Designing an antibody against a bacterial antibiotic biosynthesis monooxygenase

Let's begin with a lysine. It sits at the start of a helix on our target, a bacterial antibiotic biosynthesis monooxygenase, with a glutamate one turn away and a hydrophobic patch nearby.

Here is the target: MEKFALLARVEAKAGKEKEVLEFLKSALPLAEAEPDTVRWYALQLGPSTFGIFDTFETEAGRAAHLNGKIAEALMANAAELLATAPVIEQVELLAIK

And here is our starting antibody Fv: VH: QVQLVQSGAEVKKPGSSVKVSCKASGYSFTRQLFHWVRQAPGQGLEWIGVIIPGNGYTAYNQKFKGRATITADKSTSTAYMELSSLRSEDTAVYYCAREPLEVTNGDDYFDVWGQGTLVTVSS VL: QIQLTQSPSSLSASVGDRVTITCSASSSNNLNYWYQQKPGKAPKAWIYKASNLASGVPSRFSGSGSGTDYTLTISSLQPEDFATYYCQQSFLLSTTFGGGTKVEIK

Modelled complex:
Amino acid sequence: MEKFALLARVEAKAGKEKEVLEFLKSALPLAEAEPDTVRWYALQLGPSTFGIFDTFETEAGRAAHLNGKIAEALMANAAELLATAPVIEQVELLAIK
Amino acid sequence: QVQLVQSGAEVKKPGSSVKVSCKASGYSFTRQLFHWVRQAPGQGLEWIGVIIPGNGYTAYNQKFKGRATITADKSTSTAYMELSSLRSEDTAVYYCAREPLEVTNGDDYFDVWGQGTLVTVSS
Amino acid sequence: QIQLTQSPSSLSASVGDRVTITCSASSSNNLNYWYQQKPGKAPKAWIYKASNLASGVPSRFSGSGSGTDYTLTISSLQPEDFATYYCQQSFLLSTTFGGGTKVEIK
Repeated sequence: MEKFALLARVEAKAGKEKEVLEFLKSALPLAEAEPDTVRWYALQLGPSTFGIFDTFETEAGRAAHLNGKIAEALMANAAELLATAPVIEQVELLAIK
Repeated sequence: QVQLVQSGAEVKKPGSSVKVSCKASGYSFTRQLFHWVRQAPGQGLEWIGVIIPGNGYTAYNQKFKGRATITADKSTSTAYMELSSLRSEDTAVYYCAREPLEVTNGDDYFDVWGQGTLVTVSS
Repeated sequence: QIQLTQSPSSLSASVGDRVTITCSASSSNNLNYWYQQKPGKAPKAWIYKASNLASGVPSRFSGSGSGTDYTLTISSLQPEDFATYYCQQSFLLSTTFGGGTKVEIK
């Protein structure tokens, strides 16, 4: 039963929108390999606004994702791809279906 | 301790194929990424590709796409790299290397390497 | 695709010299790494994430850089430091090695 999530929002630099989209789509195989990540969604919220929403049963699973290859690559490439630092919020899920 | 043990040296003729194995021990096989890297005599390191054993996804250096096939067998904890249509310039030591899927203390590099497998392609 | 240019391709220096090796990347990120390789041996991780020493690496080694330009420095070269040093940069599933710098002790 999922109890925890991460909500990340990223804003692409002008002219880098395709690169951010491709980064997020290319990360799916790594997300699928994470044993403690229950669901993982790559999101587009607007022409230059993207996000990730993912869910976990435990805080330890959430921490493992934050220490994973996806988070590492996002932070390492933020200066080249993103207009501002990623906004990452830790979430407790109040209800799920 | 994680160890990677590779199959032995091979001598191959041009036009044939070679399949090198890399058996992993001491860590969960599906919680790792396995890379293949080669080094021709006197030359630098050349990345061939990677596999995620947990879901079977692969990525390749474009130079080798179409000739290299990387696979994994979870039941034996073994990764494989097969290179087809061999040429003399494929003569090299082939290494497997792993990196952990989850990083602890920021150590997300190729921390364990196999001993290398010499593949010699000659007529 | 990441392209790495490593310089110099080789150098000779005396014991005690300060040695600097550079790596220029086509992409700006902090996932830059260095490996040491001695003849007949597999490479060993040496520096990770630009500036962190791998376990067992002597403190005379340091790494620096950000963006596209990275360096490996040996503050006082020792006889056991002769080797080839490779920079590496990663992007998700992909990686690239630099051409290598061979360090020879006079």

Every structure and outcome we discuss is predicted, with no binding measured. Numbering is sequential along each chain; antibody residues are labelled heavy or light, and the rest are the target's.

Our lysine, K69, forms a salt bridge with heavy E99, while E72 pairs with light K49. CDR-H2 and CDR-L3 share the patch around F23, P29 and L30. Each round modifies the best design so far, which we call the template.

Round 1. Heavy V103Y is predicted to leave binding much the same. In CDR-H3, valine makes a backbone hydrogen bond with N67. Tyrosine spreads across N67, G68 and K69 but loses that bond, so gain and loss may cancel.

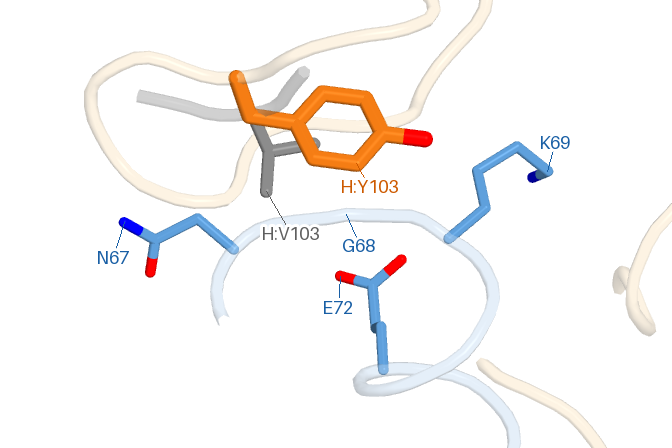
Heavy V103Y near N67, G68, K69 and E72, with the old side chain gray, the new one orange and target residues blue. Dashes in these pictures mark polar contacts in a single prediction; the description keeps to bonds found in a majority of the models.

Round 2. With light F91L, expected affinity hardly moves. This CDR-L3 phenylalanine touches F23 and N77, whereas leucine reaches only F23. Hydrophobic cover for F23 may be enough here.

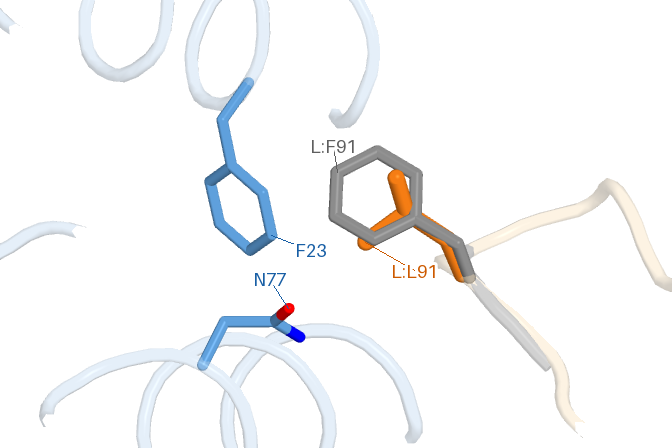
Light F91L beside F23 and N77.

Round 3. Heavy L33F + L101V makes little difference to predicted binding. Heavy residue 33, in CDR-H1, shifts from K69 to A33, which the shortened heavy residue 101 now only grazes. Heavy D108 gains a salt bridge to K69, but the backbone bond to N67 goes, perhaps an even trade.

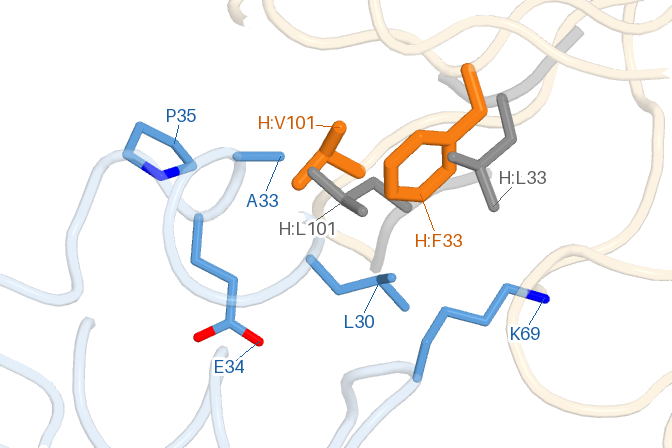
Heavy L33F + L101V among L30, A33, P35 and K69.

Round 4. Heavy E102Q + V103Y is predicted to improve binding. Where glutamate simply rests against A64, glutamine can donate a hydrogen bond to its backbone. Tyrosine now keeps the N67 bond and lies against E72, while the light L92 backbone bonds to K69. Since tyrosine alone is neutral, glutamine probably matters, by itself or in partnership. Both enter the template.

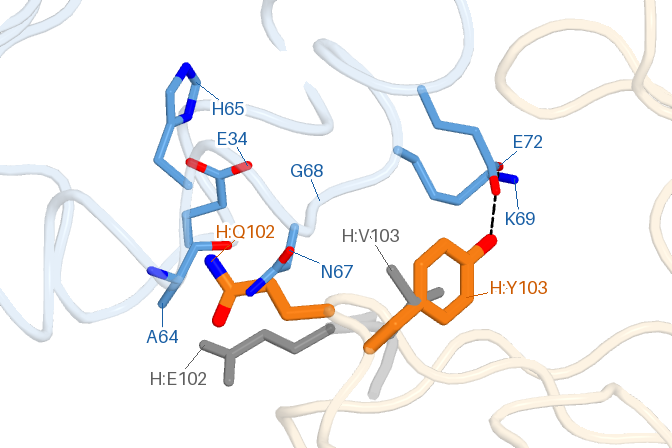
Heavy E102Q + V103Y around A64, N67, K69 and E72.

Round 5. Light S90E leaves expected affinity about level. The CDR-L3 serine has no lasting contact, and glutamate gains a salt bridge with K69. That lysine already has a partner, so another may barely repay the cost of shedding water.

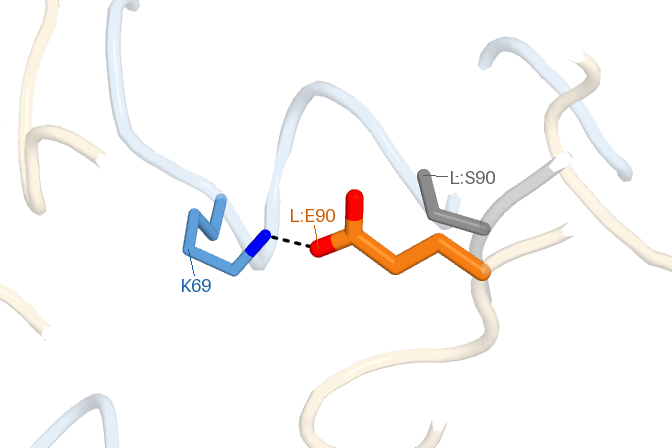
Light S90E beside K69.

Round 6. For heavy Y57H, the prediction is essentially unchanged binding. Either ring sits against P29, suggesting that this CDR-H2 position tolerates a smaller aromatic. We keep tyrosine.

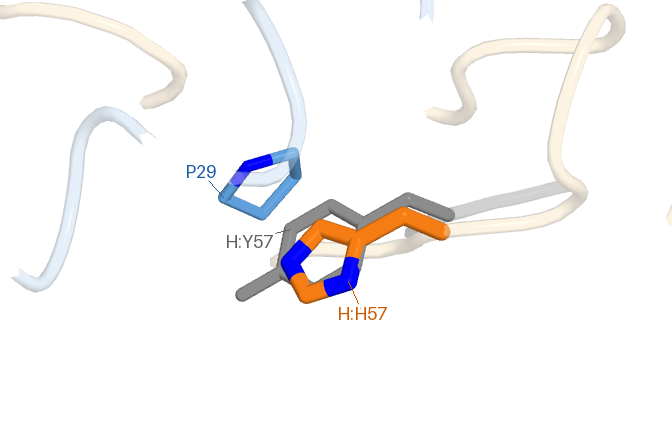
Heavy Y57H beside P29.

Round 7. Heavy E99Y is expected to reduce affinity. Tyrosine still touches K69 from CDR-H3, but cannot form the salt bridge, the likeliest reason for the decline. Heavy Y103 also leaves E72, and light L92 loses its bond to K69.

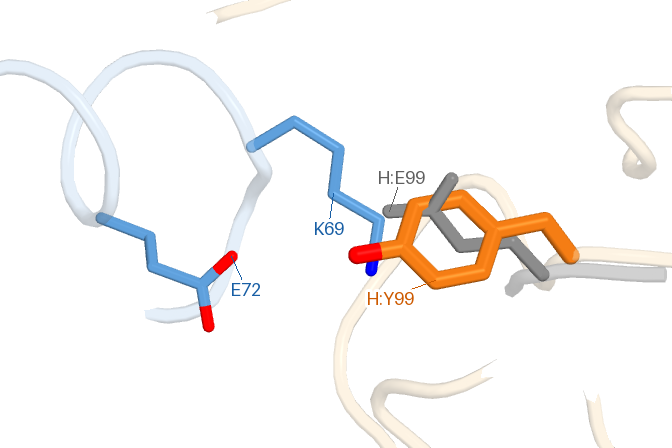
Heavy E99Y with K69 and E72.

Round 8. Together, heavy Y103K + light S94P are predicted to impair binding. Lysine keeps the N67 bond and adds a salt bridge to E72. Neither serine nor proline steadily touches the target, yet light L92 loses S26 and L30, and heavy L33 loses K69. Proline may distort CDR-L3, though this round cannot separate the replacements.

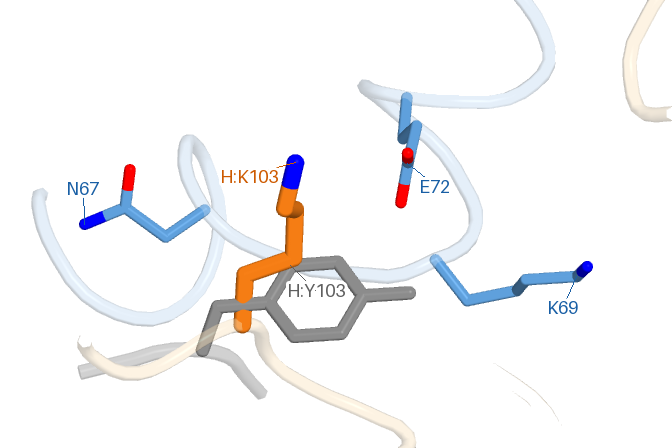
Heavy Y103K with N67, K69 and E72.

Round 9. Predicted binding holds steady with light L31R + F91Y. In CDR-L1, arginine retains leucine's contacts with E72 and A76 and adds a salt bridge to E72; tyrosine, like phenylalanine, meets F23 and N77. Again, an extra charge pair brings no evident benefit.

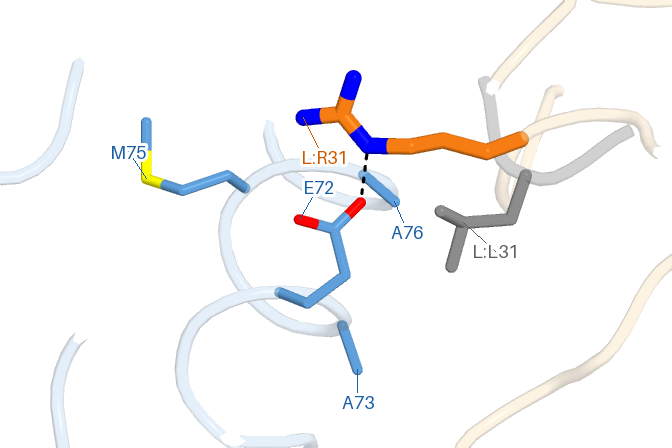
Light L31R near E72, A73 and A76.

Round 10. We expect heavy L33W + Y57M to reduce affinity. Tryptophan reaches L30 as well as K69, while methionine abandons P29 for E32 and A33. Heavy I52 and heavy N55 also let go of P29. That displacement of CDR-H2 plausibly explains the result, whichever replacement drives it.

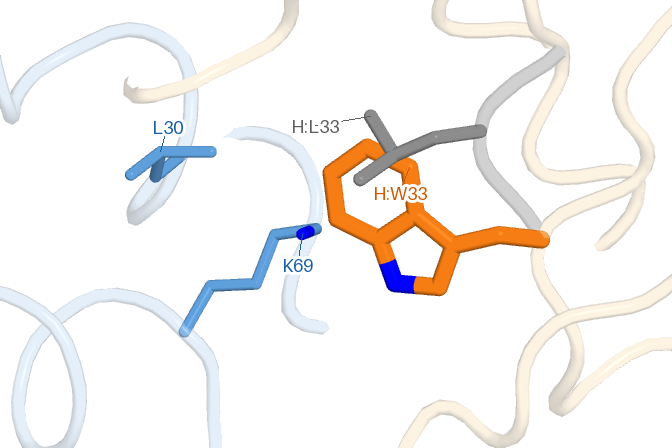
Heavy L33W with L30 and K69.

Round 11. Heavy G54A is expected to enhance affinity. Glycine makes no stable contact, but alanine's methyl group meets A33, although heavy R31 slips off P35. A small hydrophobic addition seems to suit this helix face, and may also stiffen CDR-H2. We carry it forward.

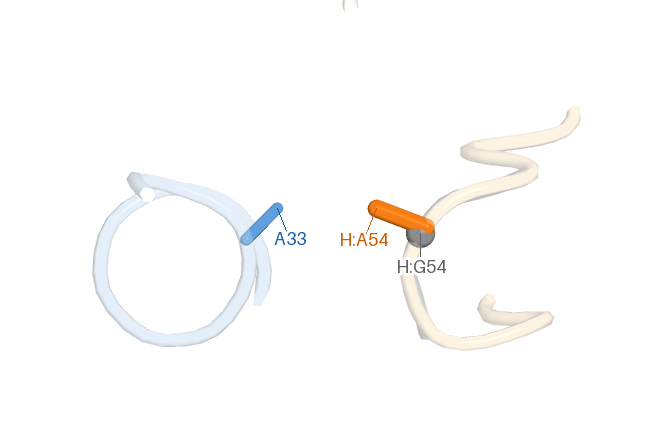
Heavy G54A beside A33.

Round 12. Light L92F is predicted to impair binding. Leucine nestles among F23, S26, L30 and A73. Phenylalanine keeps those neighbours and adds A27, but the backbone bond to K69 disappears. Perhaps the ring is too bulky for the loop to sit comfortably.

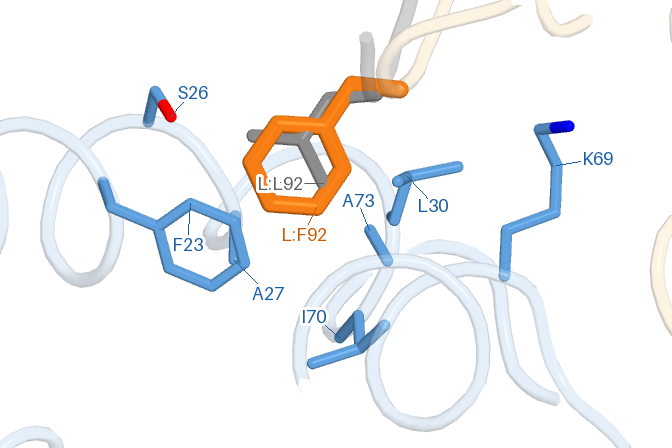
Light L92F among F23, S26, A27, L30, K69 and A73.

Round 13. The pair heavy Y57E + light S28T is expected to reduce affinity. Glutamate stays on P29 but brings negative charge near E32, and threonine in CDR-L1 loosens serine's contact with E80. Heavy D108 also approaches E72. Repulsion is a reasonable suspect, but neither replacement is tested alone.

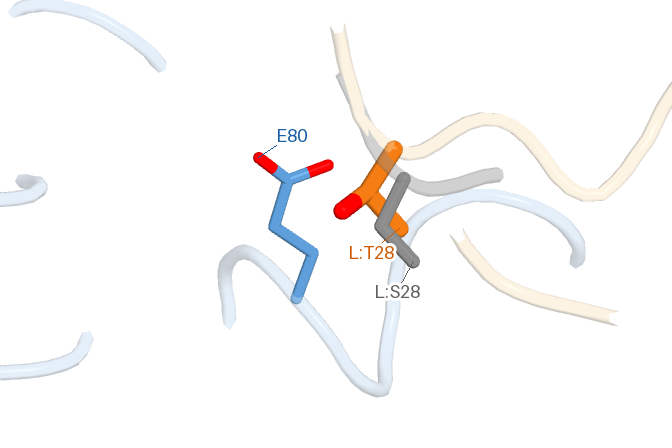
Light S28T beside E80.

Round 14. On its own, heavy Y103K has little effect on predicted binding. Tyrosine's hydrogen bond and packing with E72 give way to a salt bridge, and the N67 bond survives. That points to light S94P, or the combination, in round 8, although the template has since changed. Tyrosine stays.

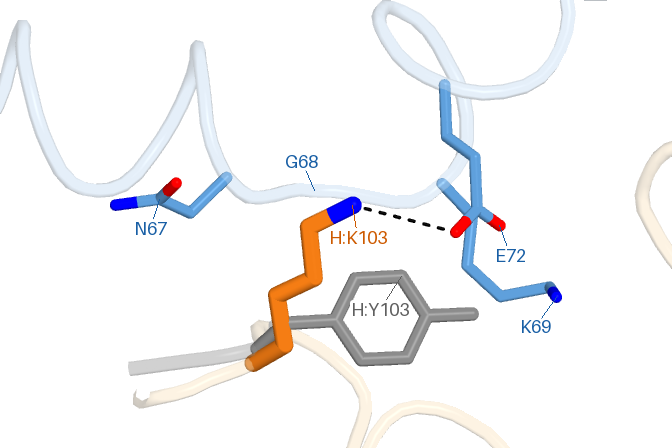
Heavy Y103K near N67, G68, K69 and E72.

Round 15. Light T95W is predicted to improve binding. Neither residue at this CDR-L3 position makes a persistent target contact, though heavy L101 newly reaches E34. The contacts don't really explain this; tryptophan might brace the loops from within the antibody. It joins the template.

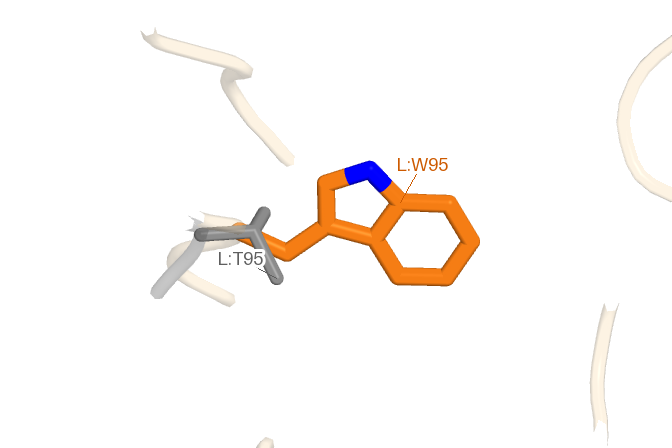
Light T95W, with no target residue close enough to draw.

Round 16. The replacement heavy N55Y is expected to reduce affinity. Tyrosine preserves asparagine's hydrogen bond to the P29 backbone and presses against P29, E32 and A33. But heavy I52 loses L30 and heavy A54 loses A33, so the ring may be crowding out its neighbours.

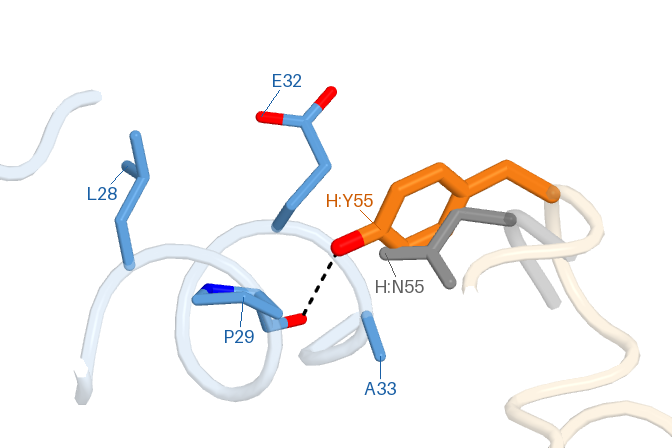
Heavy N55Y near P29, E32 and A33.

Round 17. Heavy L33F + N55Y is predicted to impair binding severely. Phenylalanine touches L30 as well as K69, while tyrosine's hydrogen bond moves from the backbone of P29 to that of P35. Heavy I52 leaves P29 and L30, and heavy A54 leaves A33. Together, the larger residues appear to push CDR-H2 out of register.

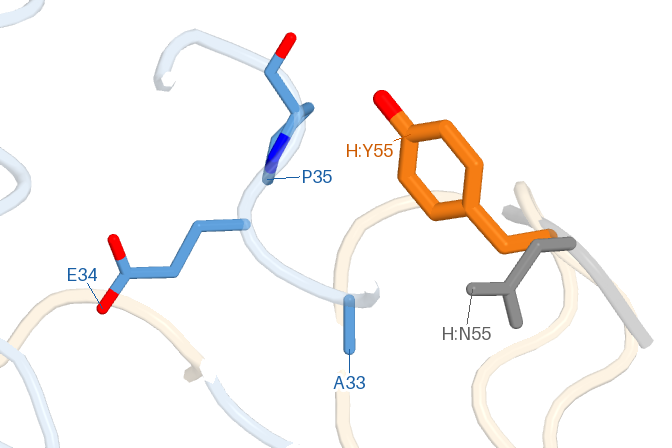
Heavy N55Y near A33, E34 and P35, with the old binder laid onto the new pose.

Our best design is therefore the template from round 15, carrying heavy G54A + E102Q + V103Y and light T95W. Its interface is confidently modelled, and together these replacements are predicted to improve binding greatly over the start.

Here is its sequence: VH: QVQLVQSGAEVKKPGSSVKVSCKASGYSFTRQLFHWVRQAPGQGLEWIGVIIPANGYTAYNQKFKGRATITADKSTSTAYMELSSLRSEDTAVYYCAREPLQYTNGDDYFDVWGQGTLVTVSS VL: QIQLTQSPSSLSASVGDRVTITCSASSSNNLNYWYQQKPGKAPKAWIYKASNLASGVPSRFSGSGSGTDYTLTISSLQPEDFATYYCQQSFLLSWTFGGGTKVEIK

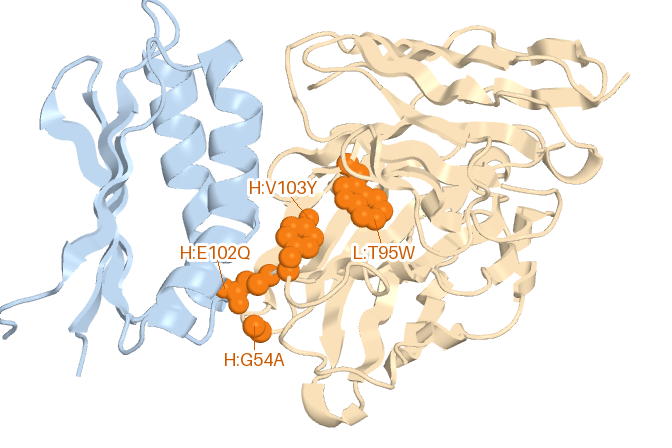
The final complex, with the target pale blue, the binder pale orange and side chains that differ from the start as orange spheres.

So what does this target want? Around K69, the predictions favor an acidic partner at heavy 99, with glutamine at heavy 102 bonding to A64 and tyrosine at heavy 103 spanning N67 and E72. Along P29 to A33, they favor isoleucine at heavy 52, a small alanine at heavy 54, a compact hydrogen bond donor at heavy 55 and a ring at heavy 57. Near F23, they accept leucine or an aromatic at light 91 and prefer leucine at light 92, with tryptophan behind the interface at light 95.

Extra salt bridges to K69 or E72 offer no predicted gain. The predictions argue against losing the charge at heavy 99 or putting large rings at heavy 55 and light 92. Less certainly, since these come only in pairs, they discourage tryptophan at heavy 33, an acid near E32 and proline at light 94.